Editing an antibody Fv against a SiaC family protein

The target is a SiaC family regulatory phosphoprotein domain-containing protein from Bacteroidota.

Target sequence, possibly one domain of the protein: MKSYSVNGTLVSPAVDFNIETRVLEISGYSRPENVRDFYFPLIQWLDDLNVFLVNNRSLNVSIEPFTFKFKFIYFNSSSAKFIYDIIIMLNNFQKDGFPMKIYWYYDADDDELREAGEELSDMANVPFFYVESKRE

Starting Fv, with residues numbered sequentially along each chain: VH: EVQLVQSGAEVKKPGSSVKVSCKASGGIFVLLILSWVRQAPGQGLEWMGGISLLFDTINYAQKFQGRVTITADESTSTAYMELSSLRSEDTAVYYCARLRNKRNNIRIKSWGQGTLVTVSS VL: NFMLTQPHSVSESPGKTVTISCTRSSGSIESNYVYWYQQRPGSAPTTVIYRNDKRASGVPDRFSGSIDSSSNSASLTISGLKTEDEADYYCQSTDSSSESLVFGGGTKLTVL

Backbone model:
């Protein structure tokens, strides 16, 4: 199982899914021209990770949690549907016995982004840790 | 904070239809759960139905089933409520409302300013 | 399918305390959260209490909410009444079986 990374652009997020550190991160702007082409590889990678962890449960003596960090600046409606699907997949990791901590980052002056996280958390019935980001 | 701005007052004849708009700003539109609540003069609040934009699902109150149509347009961030076969008892203020649903505990987070619909001959 | 019953009106003098009841007709009041809305004449309602006893942002601490399982009811309590508190108050809960909102009939508060 290999780590996965994608460089961010002005319209698509940066992705850094690191198996060694157990930190999975998506950041930046999400309004890609082809939202399905951007998110399907991420969803497939998360599914592959789940299969990998299940198949290697007996070889993994440490149950250190994975951390998933949502560090969006902005995302559009089509991205929101895939973001919801990712959240459901992360919850399934916990149901399969793999601890998963979900962090939702928001800027101090961006009430919309904080509220978007709260709506997604409520819709999925999945708790988040909320982290206020400093403005640069 | 999400703001809801509704279309202006309307005067309608019995048997016609009305379509009230509700423009949302200040949030991610697809994540909103939008609904409609009416209040006849001197009467209480009455829930009519709502739409979950993320799931593309619509729930109508049984009283209005068959007469109400709730739709949304993502490109304009606008929800619509159309009430057909209008009667004089449909004279009311129609509110757009943003809902939050957590484990089947539904609350109203914000209200539009209301749209007076008067049905008279 | 349940109803929420409120008194039609209540009145009290400035500085006093008033309590508005909201009684659930069937099933437990504890099964679903109760919310309270304030509506002044000519205005849209606004939230004053959410999740039984939490004040909405900007609501004075003289507003409080509570649940009483023995009477199967919720209550909105307003202490230190002010003339600006004169409004209609609605309780609201959820009918889980139909995924719908249930409003109380409303209570007109008069501050004499």
């Amino acid at each position: 199982m290999k780590s996965y990374s994608v460089n961010g652009t002005l319209v698509s997020p940066a992705v850094d899914f690191n198996i060694e550190t157990r930190v999975l991160e998506i950041s930046g702007y999400s309004r890609p021209e082809n939202v399905r082409d951007f998110y399907f590889p991420l969803i497939q990678w998360l599914d592959d990770l789940n299969v990998f962890l299940v198949n290697n449960r007996s070889l993994n003596v440490s149950i250190e949690p994975f951390t998933f960090k949502f560090k969006f600046i902005y995302f559009n409606s089509s991205s929101a549907k895939f973001i919801y699907d990712i959240i459901i997949m992360l919850n399934n990791f916990q149901k399969d016995g793999f601890p998963m901590k979900i962090y939702w980052y928001y800027d101090a002056d961006d009430d919309e982004l904080r509220e978007a996280g709260e709506e997604l958390s409520d819709m999925a019935n999945v708790p988040f840790f909320y982290v206020e980001s400093k403005r640069e | 904070e999400v703001q809801l701005v509704q279309s202006g007052a309307e005067v309608k004849k019995p048997g016609s239809s009305v379509k009230v708009s509700c423009k949302a700003s200040g949030g991610i539109f697809v994540l909103l759960i939008l609904s409609w609540v009416r209040q006849a003069p001197g009467q209480g609040l009455e829930w009519m139905g709502g739409i979950s934009l993320l799931f593309d699902t619509i729930n109508y109150a049984q009283k209005f089933q068959g007469r109400v149509t709730i739709t949304a347009d993502e490109s304009t961030s606008t929800a619509y409520m159309e009430l057909s076969s209008l009667r004089s008892e449909d004279t009311a203020v129609y509110y757009c409302a943003r809902l939050r649903n957590k484990r089947n505990n539904i609350r109203i987070k914000s209200w539009g300013q209301g749209t007076l619909v008067t049905v008279s001959s | 399918n349940f109803m929420l019953t409120q008194p039609h009106s209540v009145s009290e003098s400035p500085g006093k305390t008033v309590t508005i009841s909201c009684t659930r007709s069937s099933g437990s009041i504890e099964s679903n959260y109760v919310y309270w809305y304030q509506q002044r004449p000519g205005s849209a309602p606004t939230t004053v209490i959410y999740r039984n006893d939490k004040r909405a942002s900007g609501v004075p601490d003289r507003f409080s909410g509570s649940i009483d399982s023995s009477s199967n009811s919720a209550s909105l309590t307003i202490s230190g009444l002010k003339t600006e508190d004169e409004a209609d108050y609605y309780c609201q809960s959820t009918d889980s079986s139909s995924e719908s909102l249930v409003f109380g009939g409303g209570t007109k508060l008069t501050v004499l």

Every structure and every effect on binding here is a computed prediction, not a measurement.

1. The first candidate carries heavy-chain I28M, in CDR-H1, and is predicted to boost binding. Isoleucine rests against the target's Phe75, whereas methionine reaches both Phe75 and Asn76 in the same loop. A longer, unbranched side chain probably follows this surface more easily while staying nonpolar. Nearby, heavy-chain Leu31 trades its contact with target Ala80 for one with Glu119. This candidate becomes the running best.

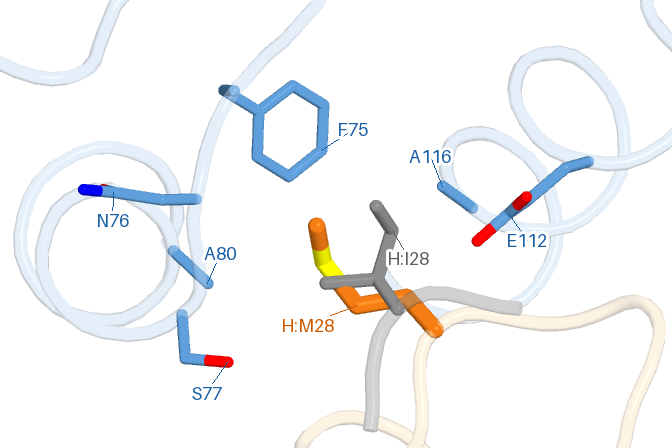
Heavy-chain I28M near target Phe75 and Asn76, with the old side chain in gray, the new one in orange and target residues in blue. Each close-up shows one of several predicted models, with close polar atoms joined by dashes; some don't hold up in repeat predictions, and the text doesn't count them.

2. With heavy-chain G27R, predicted binding is essentially unchanged. The CDR-H1 glycine only grazes target Glu112. Arginine lies against target Tyr74 and Glu112, forms salt bridges to Asp110 and Glu112, and adds a backbone hydrogen bond with the latter. However, heavy-chain Met28, Leu31 and Arg100 lose their packing against target Asn76, Glu119 and Asp122, respectively. The gains and losses may simply cancel, and Gly27 stays.

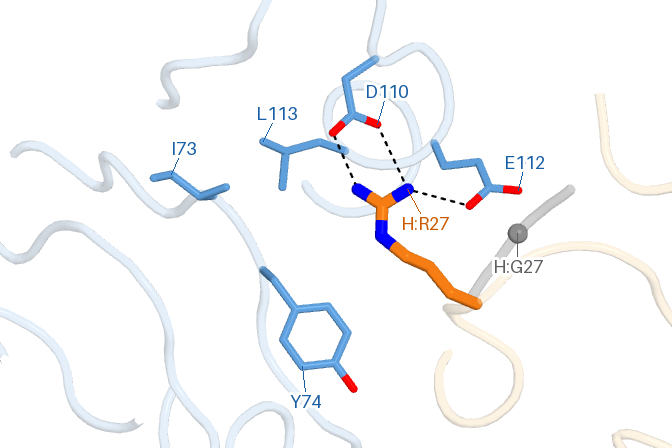
Heavy-chain G27R near target Tyr74, Asp110 and Glu112, with the old binder laid onto the new pose.

3. Heavy-chain L54I, in CDR-H2, ranks lower than the running best. Leucine sits among four helical residues of the target, Ala80, Lys81, Tyr84 and Met123, and isoleucine keeps all but Ala80. The two side chains have the same size and similar hydrophobicity, so shape is the likely issue: branching next to the backbone seems to fill this space less well. Leu54 is kept.

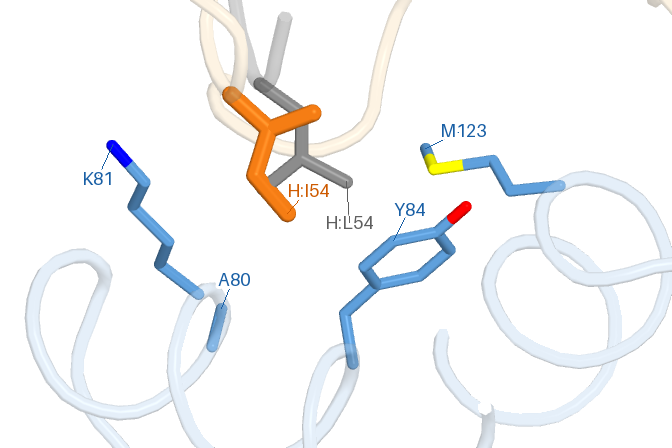
Heavy-chain L54I among target Ala80, Lys81, Tyr84 and Met123.

4. For heavy-chain L31N, the predicted effect is strongly negative. In the running best, this CDR-H1 leucine lies along a target helix, against Ala116, Glu119 and Leu120. The candidate cannot be placed on the target with confidence, so there are no new contacts to read. Presumably a polar amide, which gives up water on burial, is a poor substitute for leucine on a largely nonpolar patch. Leu31 stays.

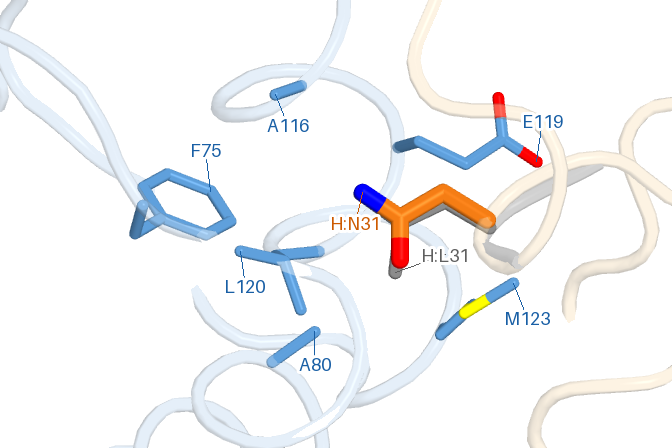
Heavy-chain L31N near target Ala116, Glu119 and Leu120, with the candidate laid onto the earlier design's pose.

5. Heavy-chain R98F, at the base of CDR-H3, is predicted to diminish binding. Arginine pairs with the target's Glu115 and Glu119, one helical turn apart, while phenylalanine merely leans on Glu119. A bulky, rigid ring is probably a poor neighbor for these carboxylates, although the edit cannot separate the cost of adding the ring from that of removing the charge. Arg98 is retained.

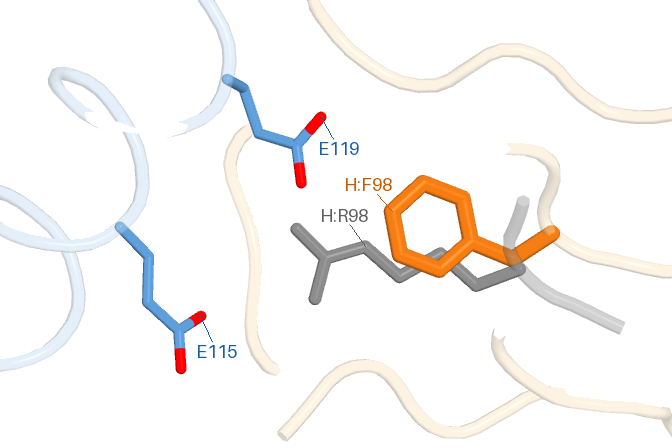
Heavy-chain R98F beside target Glu115 and Glu119.

6. Two CDR-H3 edits come together, heavy-chain N101T and R103N, and predicted binding is improved. Thr101 only brushes target Asp122 and Met123, as the asparagine did. Asn103 hydrogen-bonds to target Asn125 like the arginine before it, but without the packing. Elsewhere, heavy-chain Arg100 settles against target Glu119. These small shifts do not clearly explain the gain, and neither edit can be credited alone. Both enter the running best.

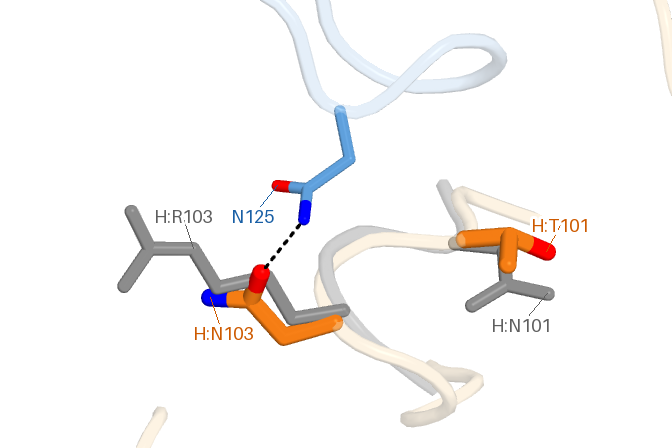
Heavy-chain N101T and R103N, shown with target Asn125.

7. The candidate combining heavy-chain G27P and M28E ranks far lower. Before the edits, Gly27 lies at the edge of target Glu112 and Met28 covers target Phe75 and Asn76; afterward, no reliable binding arrangement emerges. Proline could restrict the CDR-H1 backbone, and glutamate would bring a negative charge close to an aromatic ring and an acidic helix. Either could be responsible, and neither is carried forward.

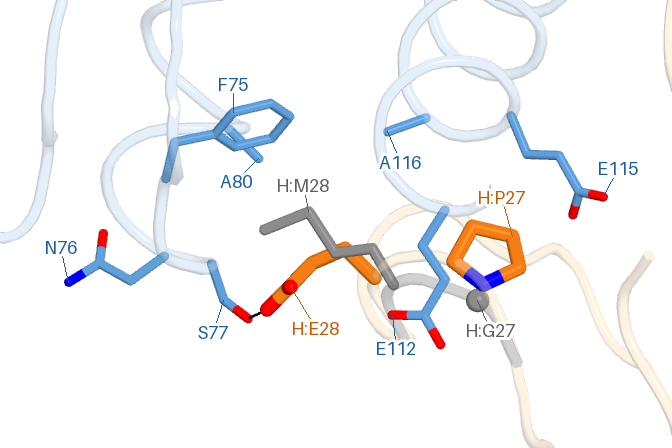
Heavy-chain G27P and M28E near target Phe75, Asn76 and Glu112.

8. Heavy-chain M28R with L31K is predicted to diminish binding sharply. The edits replace both the methionine on target Phe75 and Asn76 and the leucine on target Ala116, Glu119 and Leu120, and the resulting complex is too uncertain to assign contacts. Positive charges might look attractive so near the target's glutamates, but this part of CDR-H1 appears to depend on nonpolar packing. The running best stands.

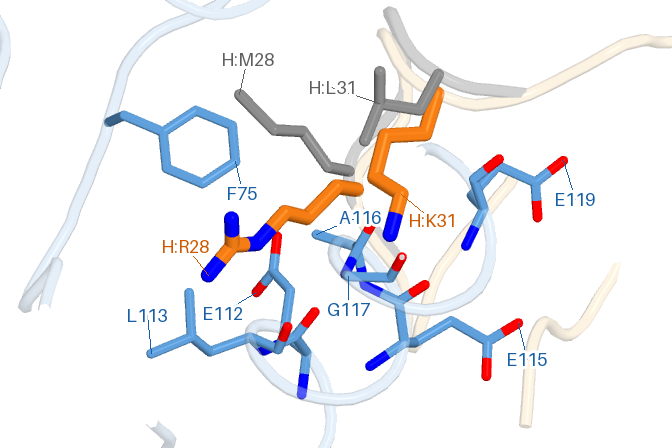
Heavy-chain M28R and L31K near target Phe75, Glu112, Ala116 and Glu119, with the candidate laid onto the earlier design's pose.

9. Pairing heavy-chain V30S with R100N leaves predicted binding about where it was. In CDR-H1, serine touches target Ser77 just as valine does. In CDR-H3, Arg100 gives up salt bridges to target Glu115, Glu119 and Asp122, along with its packing, and the asparagine offers a hydrogen bond to Asp122. Heavy-chain Lys109 picks up a salt bridge to target Glu119, which suggests that neighboring basic residues can cover for one another. Neither edit is adopted.

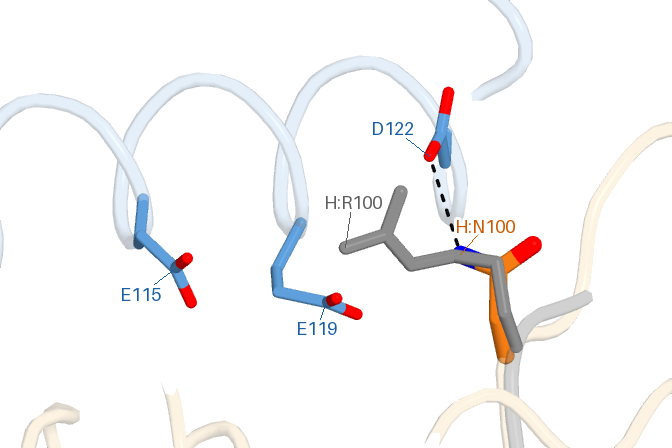
Heavy-chain R100N facing target Glu115, Glu119 and Asp122.

10. Heavy-chain M28H plus F55I is inferior by the score. Histidine stays against target Phe75 and hydrogen-bonds to its backbone, but no longer reaches Asn76. In CDR-H2, isoleucine meets target Tyr84, as phenylalanine does. The loss at Asn76 is the visible difference, though a poorer fit of isoleucine against the tyrosine could matter too. Both edits are dropped.

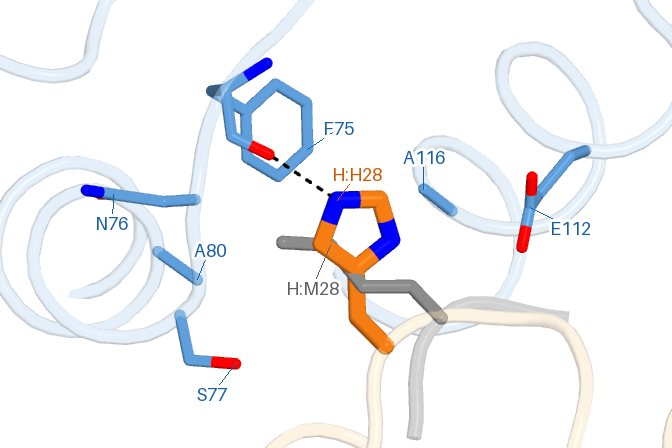
Heavy-chain M28H beside target Phe75, Asn76 and Ser77.

11. On its own, heavy-chain F55L has a positive predicted effect. Leucine keeps the contact that phenylalanine makes with target Tyr84 and also reaches Met123, so it spans two helices of the target. An aromatic ring is evidently unnecessary here, and the smaller, more adaptable aliphatic side chain may fit better between the two residues. Leu55 joins the running best.

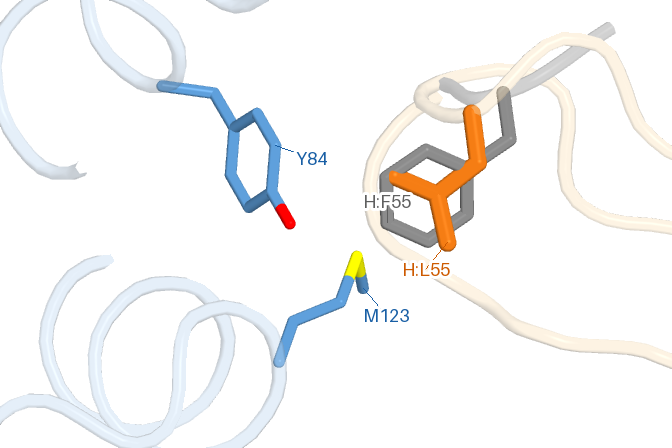
Heavy-chain F55L with target Tyr84 and Met123.

12. With heavy-chain R98L and R100K, the candidate ranks about level with the running best. Leu98 has no lasting contact in place of the arginine's salt bridges to target Glu115 and Glu119. Lys100 keeps a bridge to target Glu119 but lets go of Glu115 and Asp122, and heavy-chain Lys109 also parts from Glu115. That so much charge pairing can go suggests it adds little net benefit, perhaps because water competes for these groups. Both arginines stay.

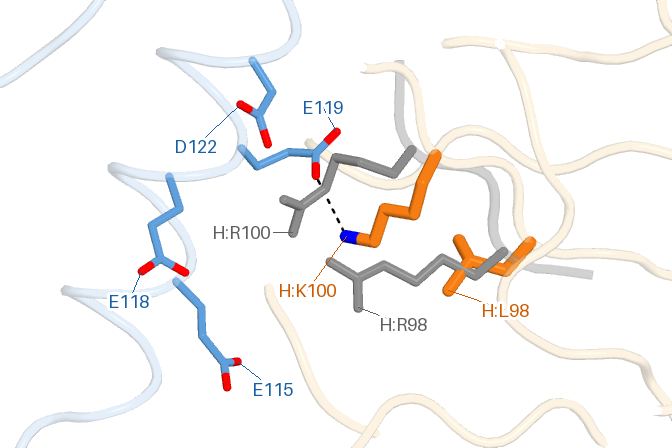
Heavy-chain R98L and R100K opposite target Glu115, Glu118, Glu119 and Asp122.

13. Heavy-chain M28Q and S52L are made together, and predicted binding is greatly reduced. Glutamine hydrogen-bonds to the backbone of target Phe75 but loses methionine's packing against Phe75 and Asn76. In CDR-H2, Leu52 presses on target Met123, which serine hardly reaches, while heavy-chain Ile33 loses its own contact with that residue. The leucine may therefore displace an existing contact instead of filling empty space. The loss cannot be divided between the edits, and neither is kept.

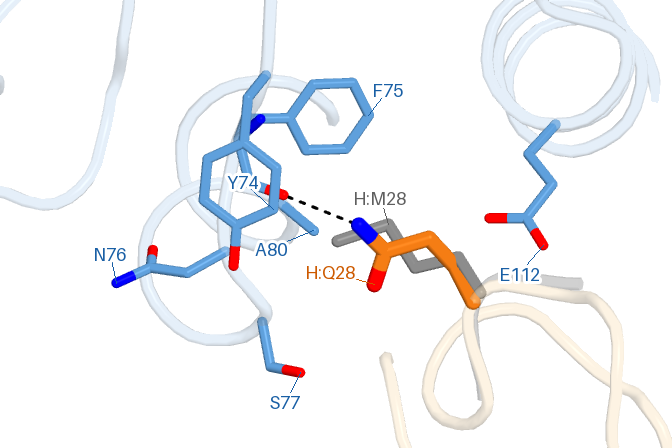
Heavy-chain M28Q near target Tyr74, Phe75 and Asn76.

14. Heavy-chain V30I with K102P is superior by the score. Isoleucine, one carbon larger than valine, keeps target Ser77 and extends to Lys81. Proline gives up the lysine's salt bridge to target Asp122, but heavy-chain Thr101 now hydrogen-bonds to the Asp122 backbone. Heavy-chain Arg100 loses its bridge to target Glu119 and its packing against Asp122, and heavy-chain Lys109 its bridge to target Glu115. Added packing in CDR-H1, a stiffer CDR-H3, or both may outweigh those losses. The pair is carried forward.

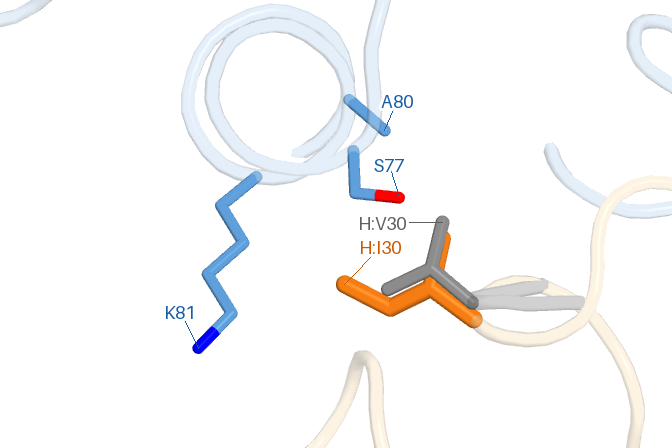
Heavy-chain V30I beside target Ser77, Ala80 and Lys81.

15. The predicted effect of heavy-chain N103K is negative. In the running best, this CDR-H3 asparagine now only skims target Asn125, and lysine does the same. Heavy-chain Arg100 even regains its salt bridge to target Glu119, so the contacts do not account for the decline. Another long, positive side chain may be unhelpful in an already basic loop. Asn103 remains.

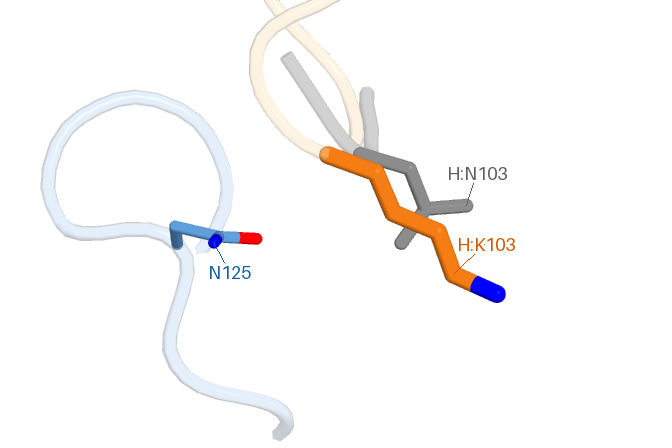
Heavy-chain N103K next to target Asn125.

16. Combining heavy-chain L53P with N103K gives a candidate that ranks lower. Leu53, in CDR-H2, makes a glancing contact with target Lys81, and proline makes no persistent one. Position 103 stays on the fringe of target Asn125 with either side chain. Since N103K is unfavorable alone, the proline need not be the cause, though it does not rescue the lysine. The running best is unchanged.

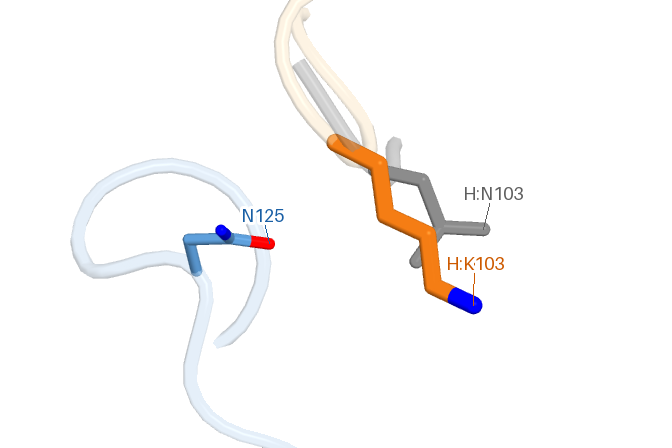
The heavy-chain N103K edit of this pair, with target Asn125.

17. Heavy-chain D56E and N104L together have a roughly neutral predicted effect. Neither aspartate nor glutamate at CDR-H2 position 56 holds a contact with the target. In CDR-H3, leucine lies against target Asn125, which asparagine only grazes. A nonpolar contact with a polar loop residue at the rim of the site is probably worth little, and the edits are not taken up.

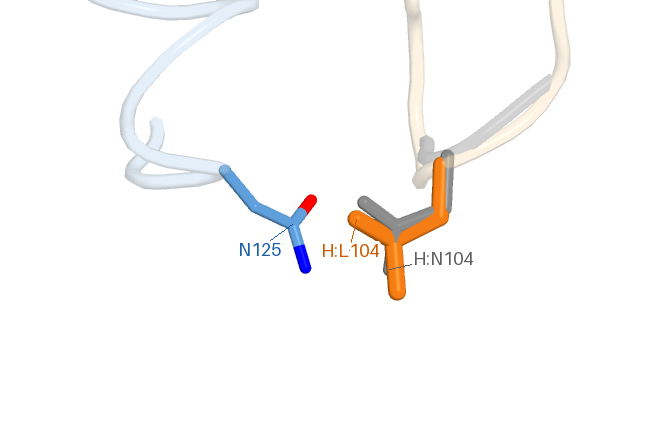
Heavy-chain N104L alongside target Asn125.

The best design overall is candidate 14, which carries heavy-chain I28M, V30I, F55L, N101T, K102P and R103N. It ranks far higher than the starting Fv, and its interface is predicted with confidence.

Final sequence: VH: EVQLVQSGAEVKKPGSSVKVSCKASGGMFILLILSWVRQAPGQGLEWMGGISLLLDTINYAQKFQGRVTITADESTSTAYMELSSLRSEDTAVYYCARLRTPNNNIRIKSWGQGTLVTVSS VL: NFMLTQPHSVSESPGKTVTISCTRSSGSIESNYVYWYQQRPGSAPTTVIYRNDKRASGVPDRFSGSIDSSSNSASLTISGLKTEDEADYYCQSTDSSSESLVFGGGTKLTVL

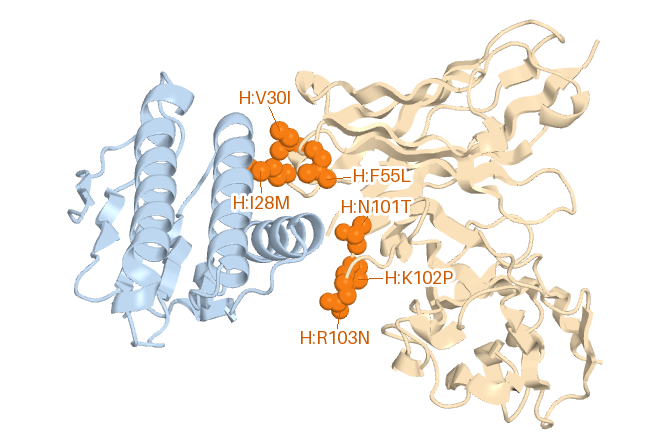
The whole final complex, with the target in pale blue, the binder in pale orange and the side chains that differ from the start as orange spheres.

Against this target, the predictions favor well-fitted nonpolar side chains in CDR-H1 and CDR-H2, with no light-chain residue among the final contacts. Heavy-chain position 28 does best with methionine, lying over target Phe75 and Asn76. Leucine suits heavy-chain position 31, against target Ala116, Glu119 and Leu120, and position 54, among target Ala80, Lys81, Tyr84 and Met123. It is also preferred to phenylalanine at heavy-chain position 55, beside target Tyr84. Heavy-chain Ile33 on target Met123 and heavy-chain Ile30 on target Ser77 and Lys81 complete this surface, with a hydrogen bond from heavy-chain framework Glu74 to target Ser77 at its edge.

CDR-H3 faces the target's acidic stripe of Glu115, Glu118, Glu119 and Asp122. Heavy-chain Arg98 and Arg100 complement it, but some replacements are tolerated, and extra salt bridges do not reliably improve predicted binding. The favored loop continues with Thr101, which hydrogen-bonds to the backbone of target Asp122, then Pro102 and Asn103, each introduced as one of a pair of edits.

On the evidence of single heavy-chain edits, the predictions disfavor asparagine at 31, isoleucine at 54, phenylalanine at 98 and lysine at 103. Polar or charged residues at 28, lysine at 31, proline at 27 and leucine at 52 also call for caution, although they appear only in paired edits. The broad preference is to preserve the nonpolar packing and refine its shape before adding charge.